# A nanobody against the YorD domain of phage SP-beta

A glutamate in an acidic stretch of strand marks this site on the YorD domain-containing protein of Bacillus phage SP-beta. A glycine-containing loop and a helix complete the surface.

Target: MHVLFYDENYKYAGEDDIEINIEEGEKLPPNSTTTPIPSGLYVPKYDPEKDEWIESATKEYIESVTPPDPEPNPTELLKKQNALLSLQIAKLQADVSALKGGGAS

Starting nanobody: QVQLVESGGGSVQAGGSLRLSCAASGNTDILRYVGWFRQGPGKEREGVASISPRYGYTYYTDSVKGRFTISQDNAKNTIYLQMNSLKPEDTAMYFCAGMPLYNPNRDDAGEYLYWGRGTQVTVSS

Here is the predicted structure of the unmutated complex.
Amino acid sequence: MHVLFYDENYKYAGEDDIEINIEEGEKLPPNSTTTPIPSGLYVPKYDPEKDEWIESATKEYIESVTPPDPEPNPTELLKKQNALLSLQIAKLQADVSALKGGGAS
Amino acid sequence: QVQLVESGGGSVQAGGSLRLSCAASGNTDILRYVGWFRQGPGKEREGVASISPRYGYTYYTDSVKGRFTISQDNAKNTIYLQMNSLKPEDTAMYFCAGMPLYNPNRDDAGEYLYWGRGTQVTVSS
């Protein structure tokens, strides 16, 4: 069976495959759980009341361990600008139509 | 930031052995897993083996179990892949990769944020 360990602060502290017979009354090792960690946690912390693993890393820590995004090339930047301008034109066209429709008194 | 540099690739006959090295530098303490991936001609990149540097837990894909051994030398910040009983189907570009977060699926290449440039392994029949 696959077992996950946590330290005295409930932080993830490793995992192992062990042979244990629960039906014969054997118990899990101390400070361990079979509850799986979801993917995407930087510093997993076990919550024994909810029986779940949660993120305990700060936003600052996550940013510090993530490589920076590459700078967009000029063509990709222009495509994004064109898409944004097109949305603004559509919004302005809708606003103008609403004003013309509202001008009947 | 982390830099990974592979070495030890080359050409061998089937049945031979090679030892790949992955030298890590920079803030290597952030790595939860370091793994080896490979990409053969016309194939997608696939996971080969991984190790948790802090806890020593290892994973191997089925096709290399019993033939490949991943290990580490923490004093040199280096991860090794000992490849024995090599077969022509092991021919590929081998990449070292680092994951700064937990993922139970260690062959998910999309979760590895740091990559080396690769070292070529060629196994002739």

All structures and binding outcomes here were computed, and none was measured. Residues are numbered sequentially along each chain, without an antibody numbering scheme. Mutations always refer to the binder, and each variant was compared with the baseline, the best design up to that point.

## CDR2, CDR3 and the acidic strand

Y55F+N103I had lower predicted affinity than the starting design. Binder Y55 had rested on target Y12, A13 and G14 and hydrogen-bonded to the Y12 backbone, while N103 in CDR3 touched target S39. Both mutations removed polar groups, but no reliable pose emerged to show which mattered.

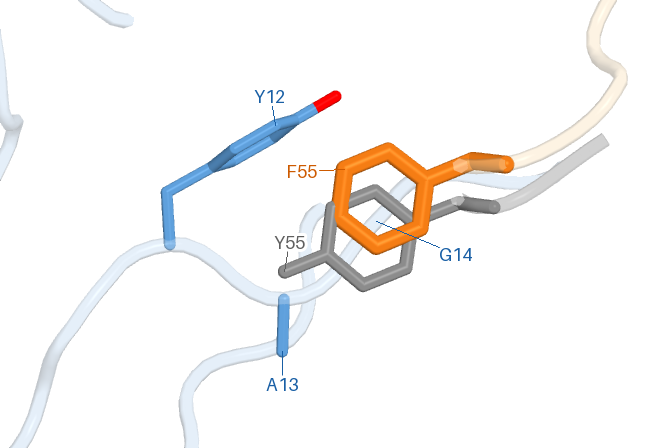
Y55F beside target Y12, A13 and G14, with the old side chain gray, the new one orange and target residues blue. Here and below, any dashes link polar atoms that lie close in one sampled model; some don't hold up in repeat predictions, and the text doesn't count them.

Y55F+Y57E+P100A+Y114L also brought a predicted loss, and its pose was uncertain. Binder Y57 had covered target H2, E15 and D16 and hydrogen-bonded to D17, so glutamate there may have been repelled. Binder P100 had touched target V65, and the Y114 hydrogen bond to that residue's backbone was one that a leucine side chain cannot make.

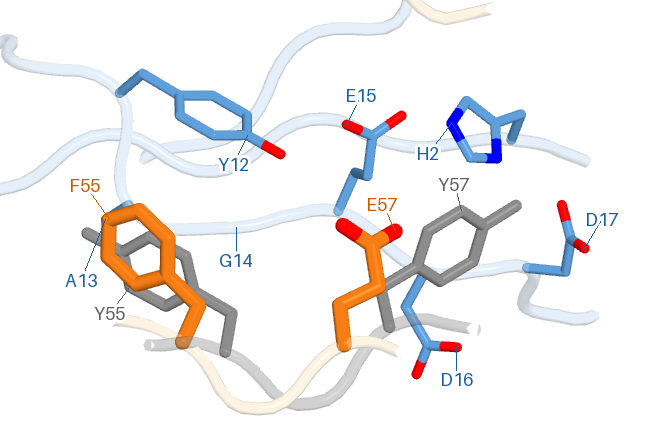
Y55F and Y57E with target H2 and Y12 through D17.

R106Y+L113V was predicted to be tolerated, with little change, and the baseline stayed. In CDR3, Y106 replaced the salt bridge to target E15 with a hydrogen bond, and the shorter V113 lost target P67. Binder P104 left target S39, but new contacts with target D17, G40 and Y61 may have compensated.

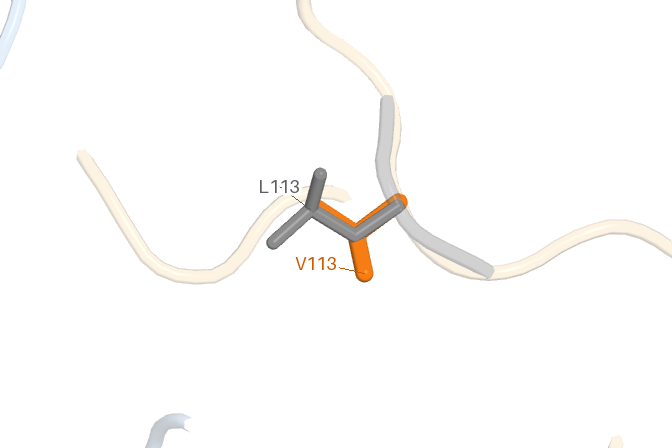
L113V, with the old binder laid onto the new pose and no target residue close enough to draw.

Y57L+L113R was expected to reduce affinity. Leucine could not supply the hydrogen bond from binder Y57 to target D17, and arginine put a charge where L113 had met the nonpolar target P67. Without a dependable pose, both explanations remained tentative.

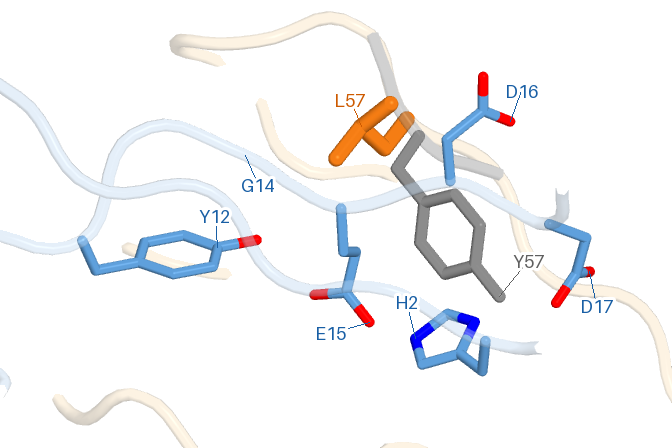
Y57L near target H2, E15, D16 and D17.

Y55L+P100W+L101G was predicted to destabilize the complex, and its docking was unresolved. It removed the ring lying on target Y12 to G14, added bulk beside target V65, and deleted the side chain that had touched target Y42.

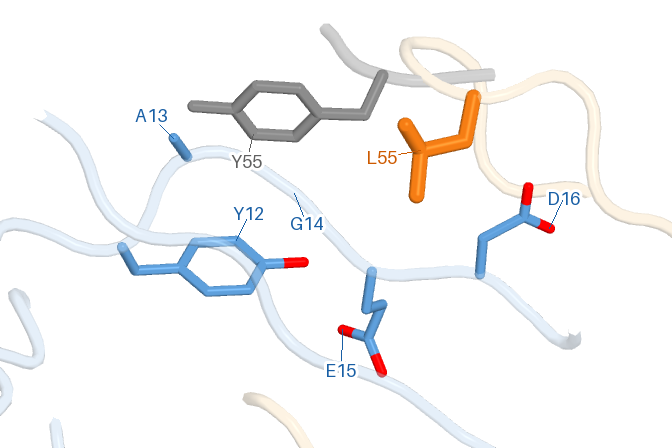
Y55L beside target Y12 through D16.

## CDR1 and CDR3 along the loop and helix

For Y33K+P100F, predicted affinity was lower. Binder Y33 in CDR1 had hydrogen-bonded to target E15, which lysine might in principle have paired with. The model could not place this variant with confidence, but like the preceding one it substituted a large ring for the compact P100 beside target V65, suggesting limited room.

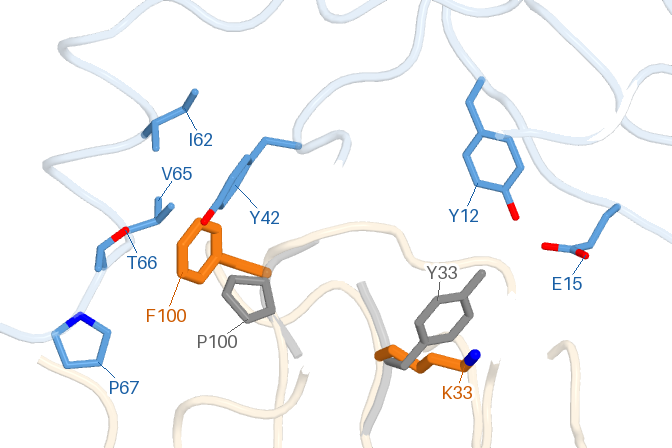
P100F and Y33K laid onto the earlier pose, near target E15, Y42 and V65.

I30F+Y102L was predicted to be damaging. Binder I30 in CDR1 had touched target V65, while Y102 lay against target Y12 and I37 and paired its backbone with G40 and L41. Either change of shape could have spoiled the fit, and no trustworthy pose distinguished them.

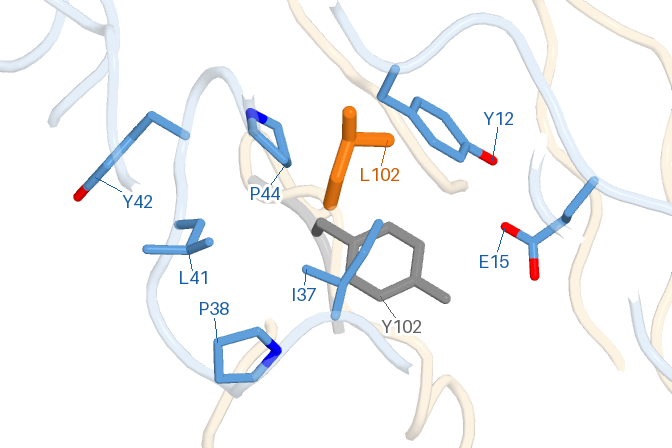
Y102L among target Y12, I37, L41 and P44.

M99I+L101F+Y102V+N105D left predicted affinity about level and was not adopted. Binder F101 reached target G40 as well as Y42, and P100 also met Y42. V102 traded target Y12 for P44 but kept I37 and the backbone pairing, which therefore did not require tyrosine. Binder positions 99 and 105 made no steady contact before or after.

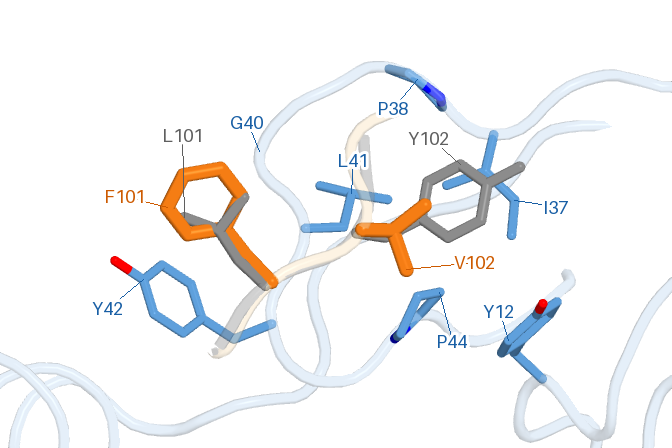
Y102V and L101F with target Y12, I37, G40, L41, Y42 and P44.

P104Y+L113R gave a predicted loss and no clear binding geometry. Binder P104 had rested on target S39, and L113 on target P67. Both variants carrying L113R had now fared worse, hinting that a long, charged side chain suited the proline poorly, though it was never tested alone.

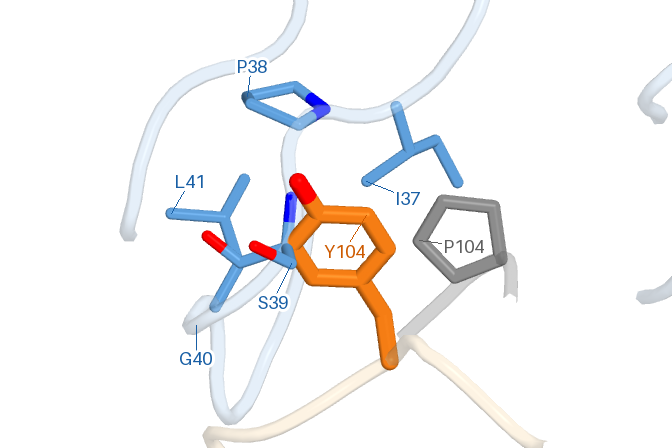
P104Y laid onto the earlier pose beside target I37 through L41.

## The CDR2 aromatics and the rest of the binding face

I30L+Y55L was expected to weaken binding. The first mutation shifted a branch point next to target V65, and the second replaced the flat ring on target Y12 to G14. The pose was ambiguous, but a branched leucine may cover that backbone less well than a ring.

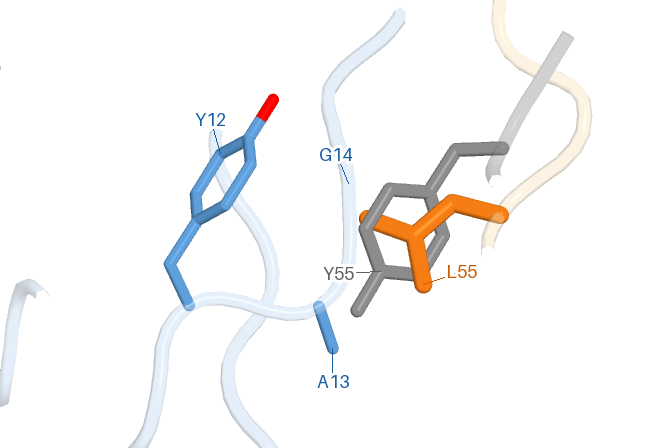
Y55L against target Y12, A13 and G14.

Y55F+L101F+P104Y+R106K had higher predicted affinity and became the baseline. Binder F55 still covered target Y12 to G14 without the hydroxyl's hydrogen bond, and K106 kept the salt bridge to target E15. F101 spread from target Y42 onto G40 and L41, while Y104 moved from S39 to P36 and paired its backbone with I37. Binder Y57, P100 and Y102 added packing on target D17, Y42 and P44, respectively.

Broader coverage of the loop plausibly helped, although no single mutation could be credited. Y55F and P104Y had both appeared in losing combinations, so their company evidently mattered.

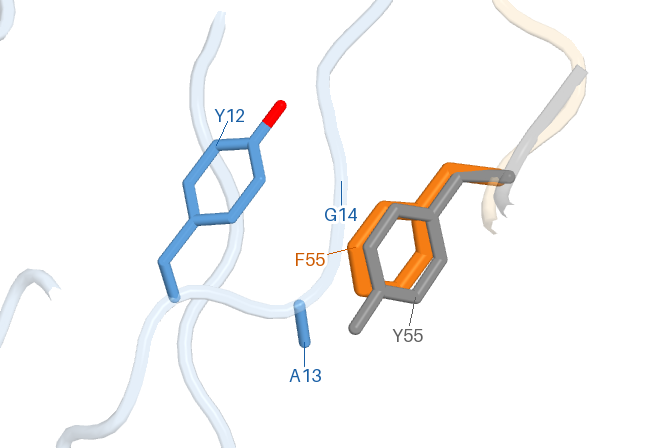
Y55F at target Y12, A13 and G14, with the old binder laid onto the new pose.

Y57N+G110L+L113V produced a large predicted loss, with no credible pose. Asparagine can hydrogen-bond but could hardly match the reach of binder Y57 across target H2 and E15 to D17. L113V, tolerated earlier, shortened the side chain at target P67. G110 had no steady contact, though replacing a glycine could have strained CDR3.

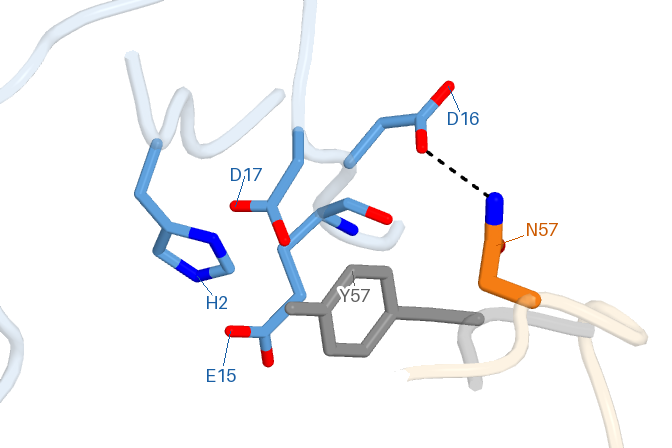
Y57N facing target H2, E15, D16 and D17.

Predicted affinity was also far lower for Y57E+G110L, which again could not be docked reliably. It exchanged the Y57 ring for a negative charge facing the target's acidic strand. Because both sharp losses shared G110L, the damage could not be assigned to position 57 alone.

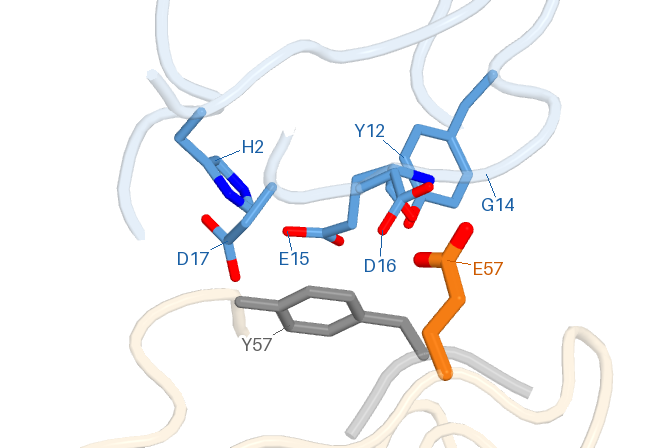
Y57E laid onto the earlier pose, near target H2, E15, D16 and D17.

Y33I+P53T was predicted to be advantageous, and both mutations were carried forward. Binder I33 gave up the hydrogen bond to target E15, and position 53 in CDR2 had no steady target contact as either proline or threonine. The contacts did not explain the gain.

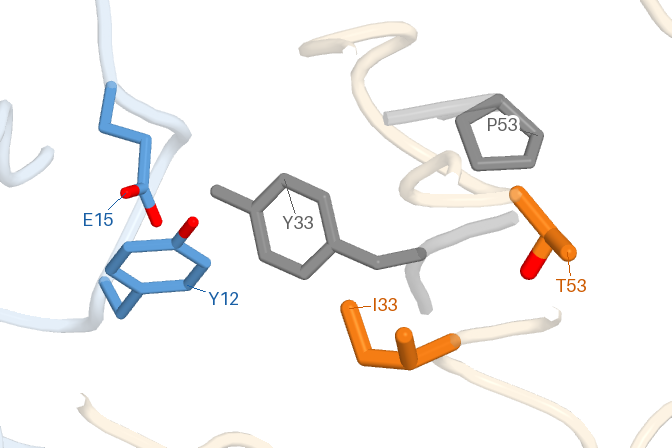
Y33I and P53T with target Y12 and E15.

## CDR3 and its surroundings

M99A+A109P lowered predicted affinity. Neither binder position held a steady contact with the target before or after, so any effect was presumably indirect, perhaps through the shape of CDR3.

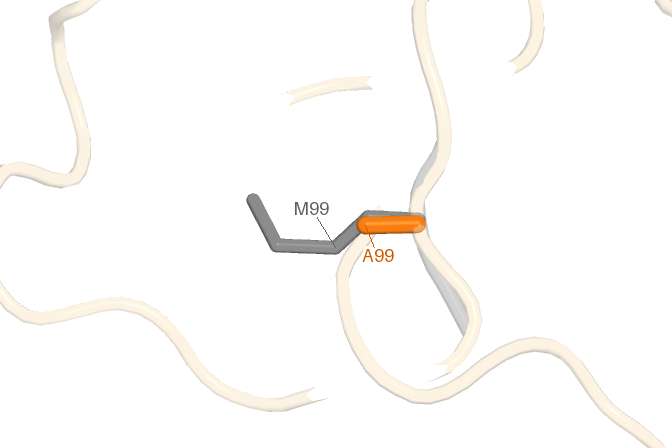
M99A, with no target residue near enough to be drawn.

D107N+Y114K was predicted to be severely damaging. Binder K114 still touched target P67 but lost the hydrogen bond to the V65 backbone, and position 107 remained out of steady contact. Binder Y102 lost its backbone bond to target G40, while Y104 gained a contact with target H2. Losing the tyrosine's hold on the helix may have loosened CDR3, though D107N could have contributed.

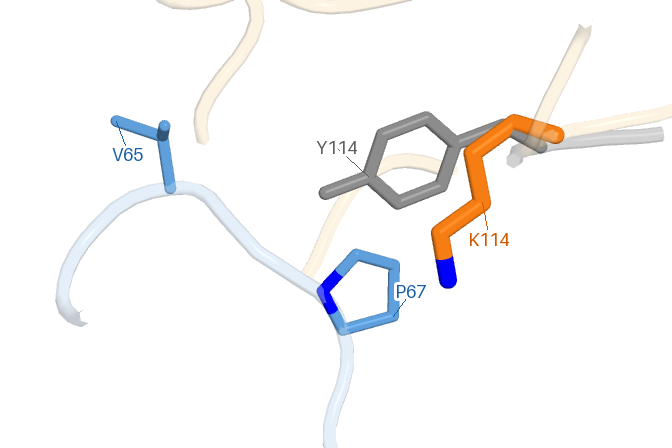
Y114K beside target V65 and P67.

M99A+N103I+A109P gave a large predicted gain and became the new baseline. Binder I103 only grazed target S39, where asparagine had packed, and positions 99 and 109 still made no steady contact. The neighboring Y102 gained packing on target E15 and I37 and a hydrogen bond to E15, while leaving P44. Binder P100 let go of target V65.

Since M99A+A109P alone had fared worse on the same baseline, N103I made the difference here, possibly by repositioning Y102. Its earlier loss alongside Y55F suggested that the benefit depended on the surrounding sequence.

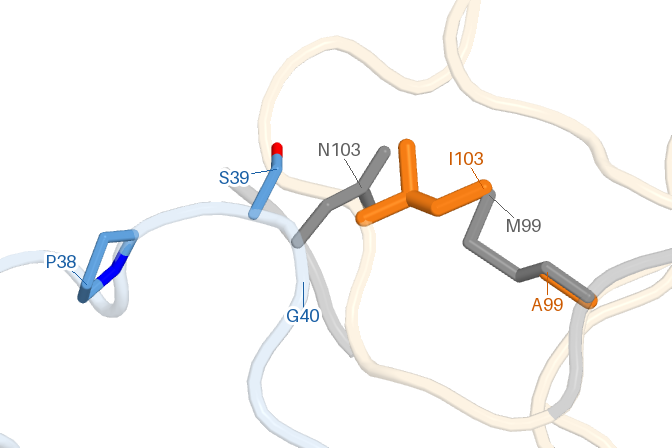
N103I and M99A with target P38, S39 and G40.

F55G+Y102H was expected to reduce affinity and was set aside. Binder G55 lost the packing on target Y12 to G14. H102 kept target Y12, I37 and the backbone pairing but no longer reached E15. New contacts from binder R54 to target Y12 and from binder R32 to the target Y42 backbone apparently did not make up for these losses.

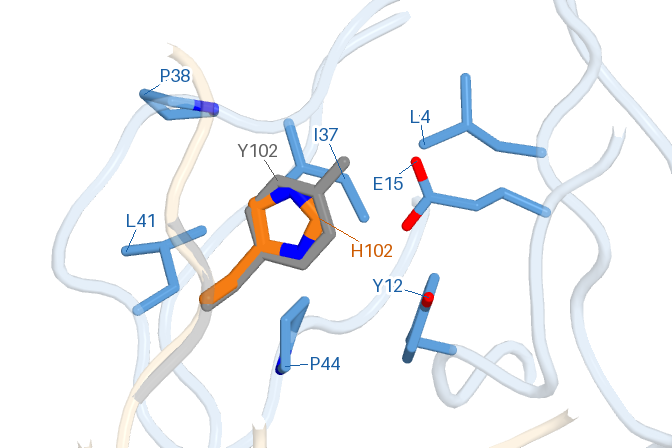
Y102H among target Y12, E15, I37 and L41.

## The whole interface

The best design carried Y33I+P53T+Y55F+M99A+L101F+N103I+P104Y+R106K+A109P. Its interface was modelled with confidence, and its predicted affinity was far higher than at the start.

Final nanobody: QVQLVESGGGSVQAGGSLRLSCAASGNTDILRIVGWFRQGPGKEREGVASISTRFGYTYYTDSVKGRFTISQDNAKNTIYLQMNSLKPEDTAMYFCAGAPFYIYNKDDPGEYLYWGRGTQVTVSS

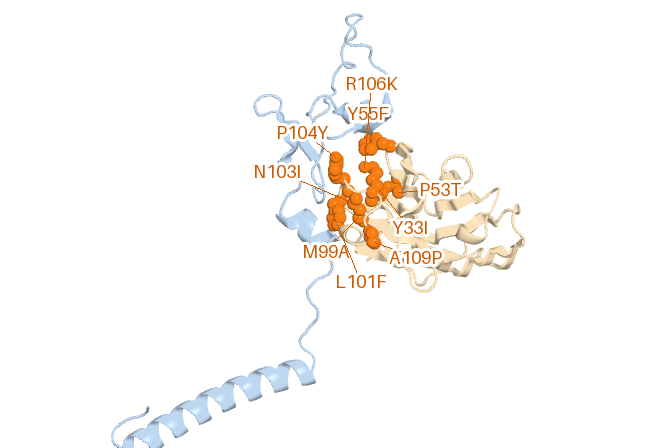
The final complex, with the target pale blue, the binder pale orange and side chains that differ from the start as orange spheres.

Along the target's strand, the predictions favored aromatic rings in CDR2: phenylalanine at 55 over Y12 to G14, and tyrosine at 57 over H2 and E15 to D17. Target E15 was served by a salt bridge from binder K106 and a hydrogen bond from Y102.

At the target's loop, they favored backbone pairing of binder 102 with G40 and L41, flanked by aromatics at 101 and 104 on Y42 and P36. Isoleucine at 103 helped in combination with A99 and P109. Near the helix, they favored keeping binder I30 on target V65, L113 on P67, and Y114 bonded to the V65 backbone.

The predictions argued against nonaromatic residues at binder 55, any tested replacement of Y57 (especially an acid, on chemical grounds), large rings at 100, leucine at 110, arginine at 113 and loss of Y114. Each warning came from combined mutations, so it applies most firmly to the combinations tried.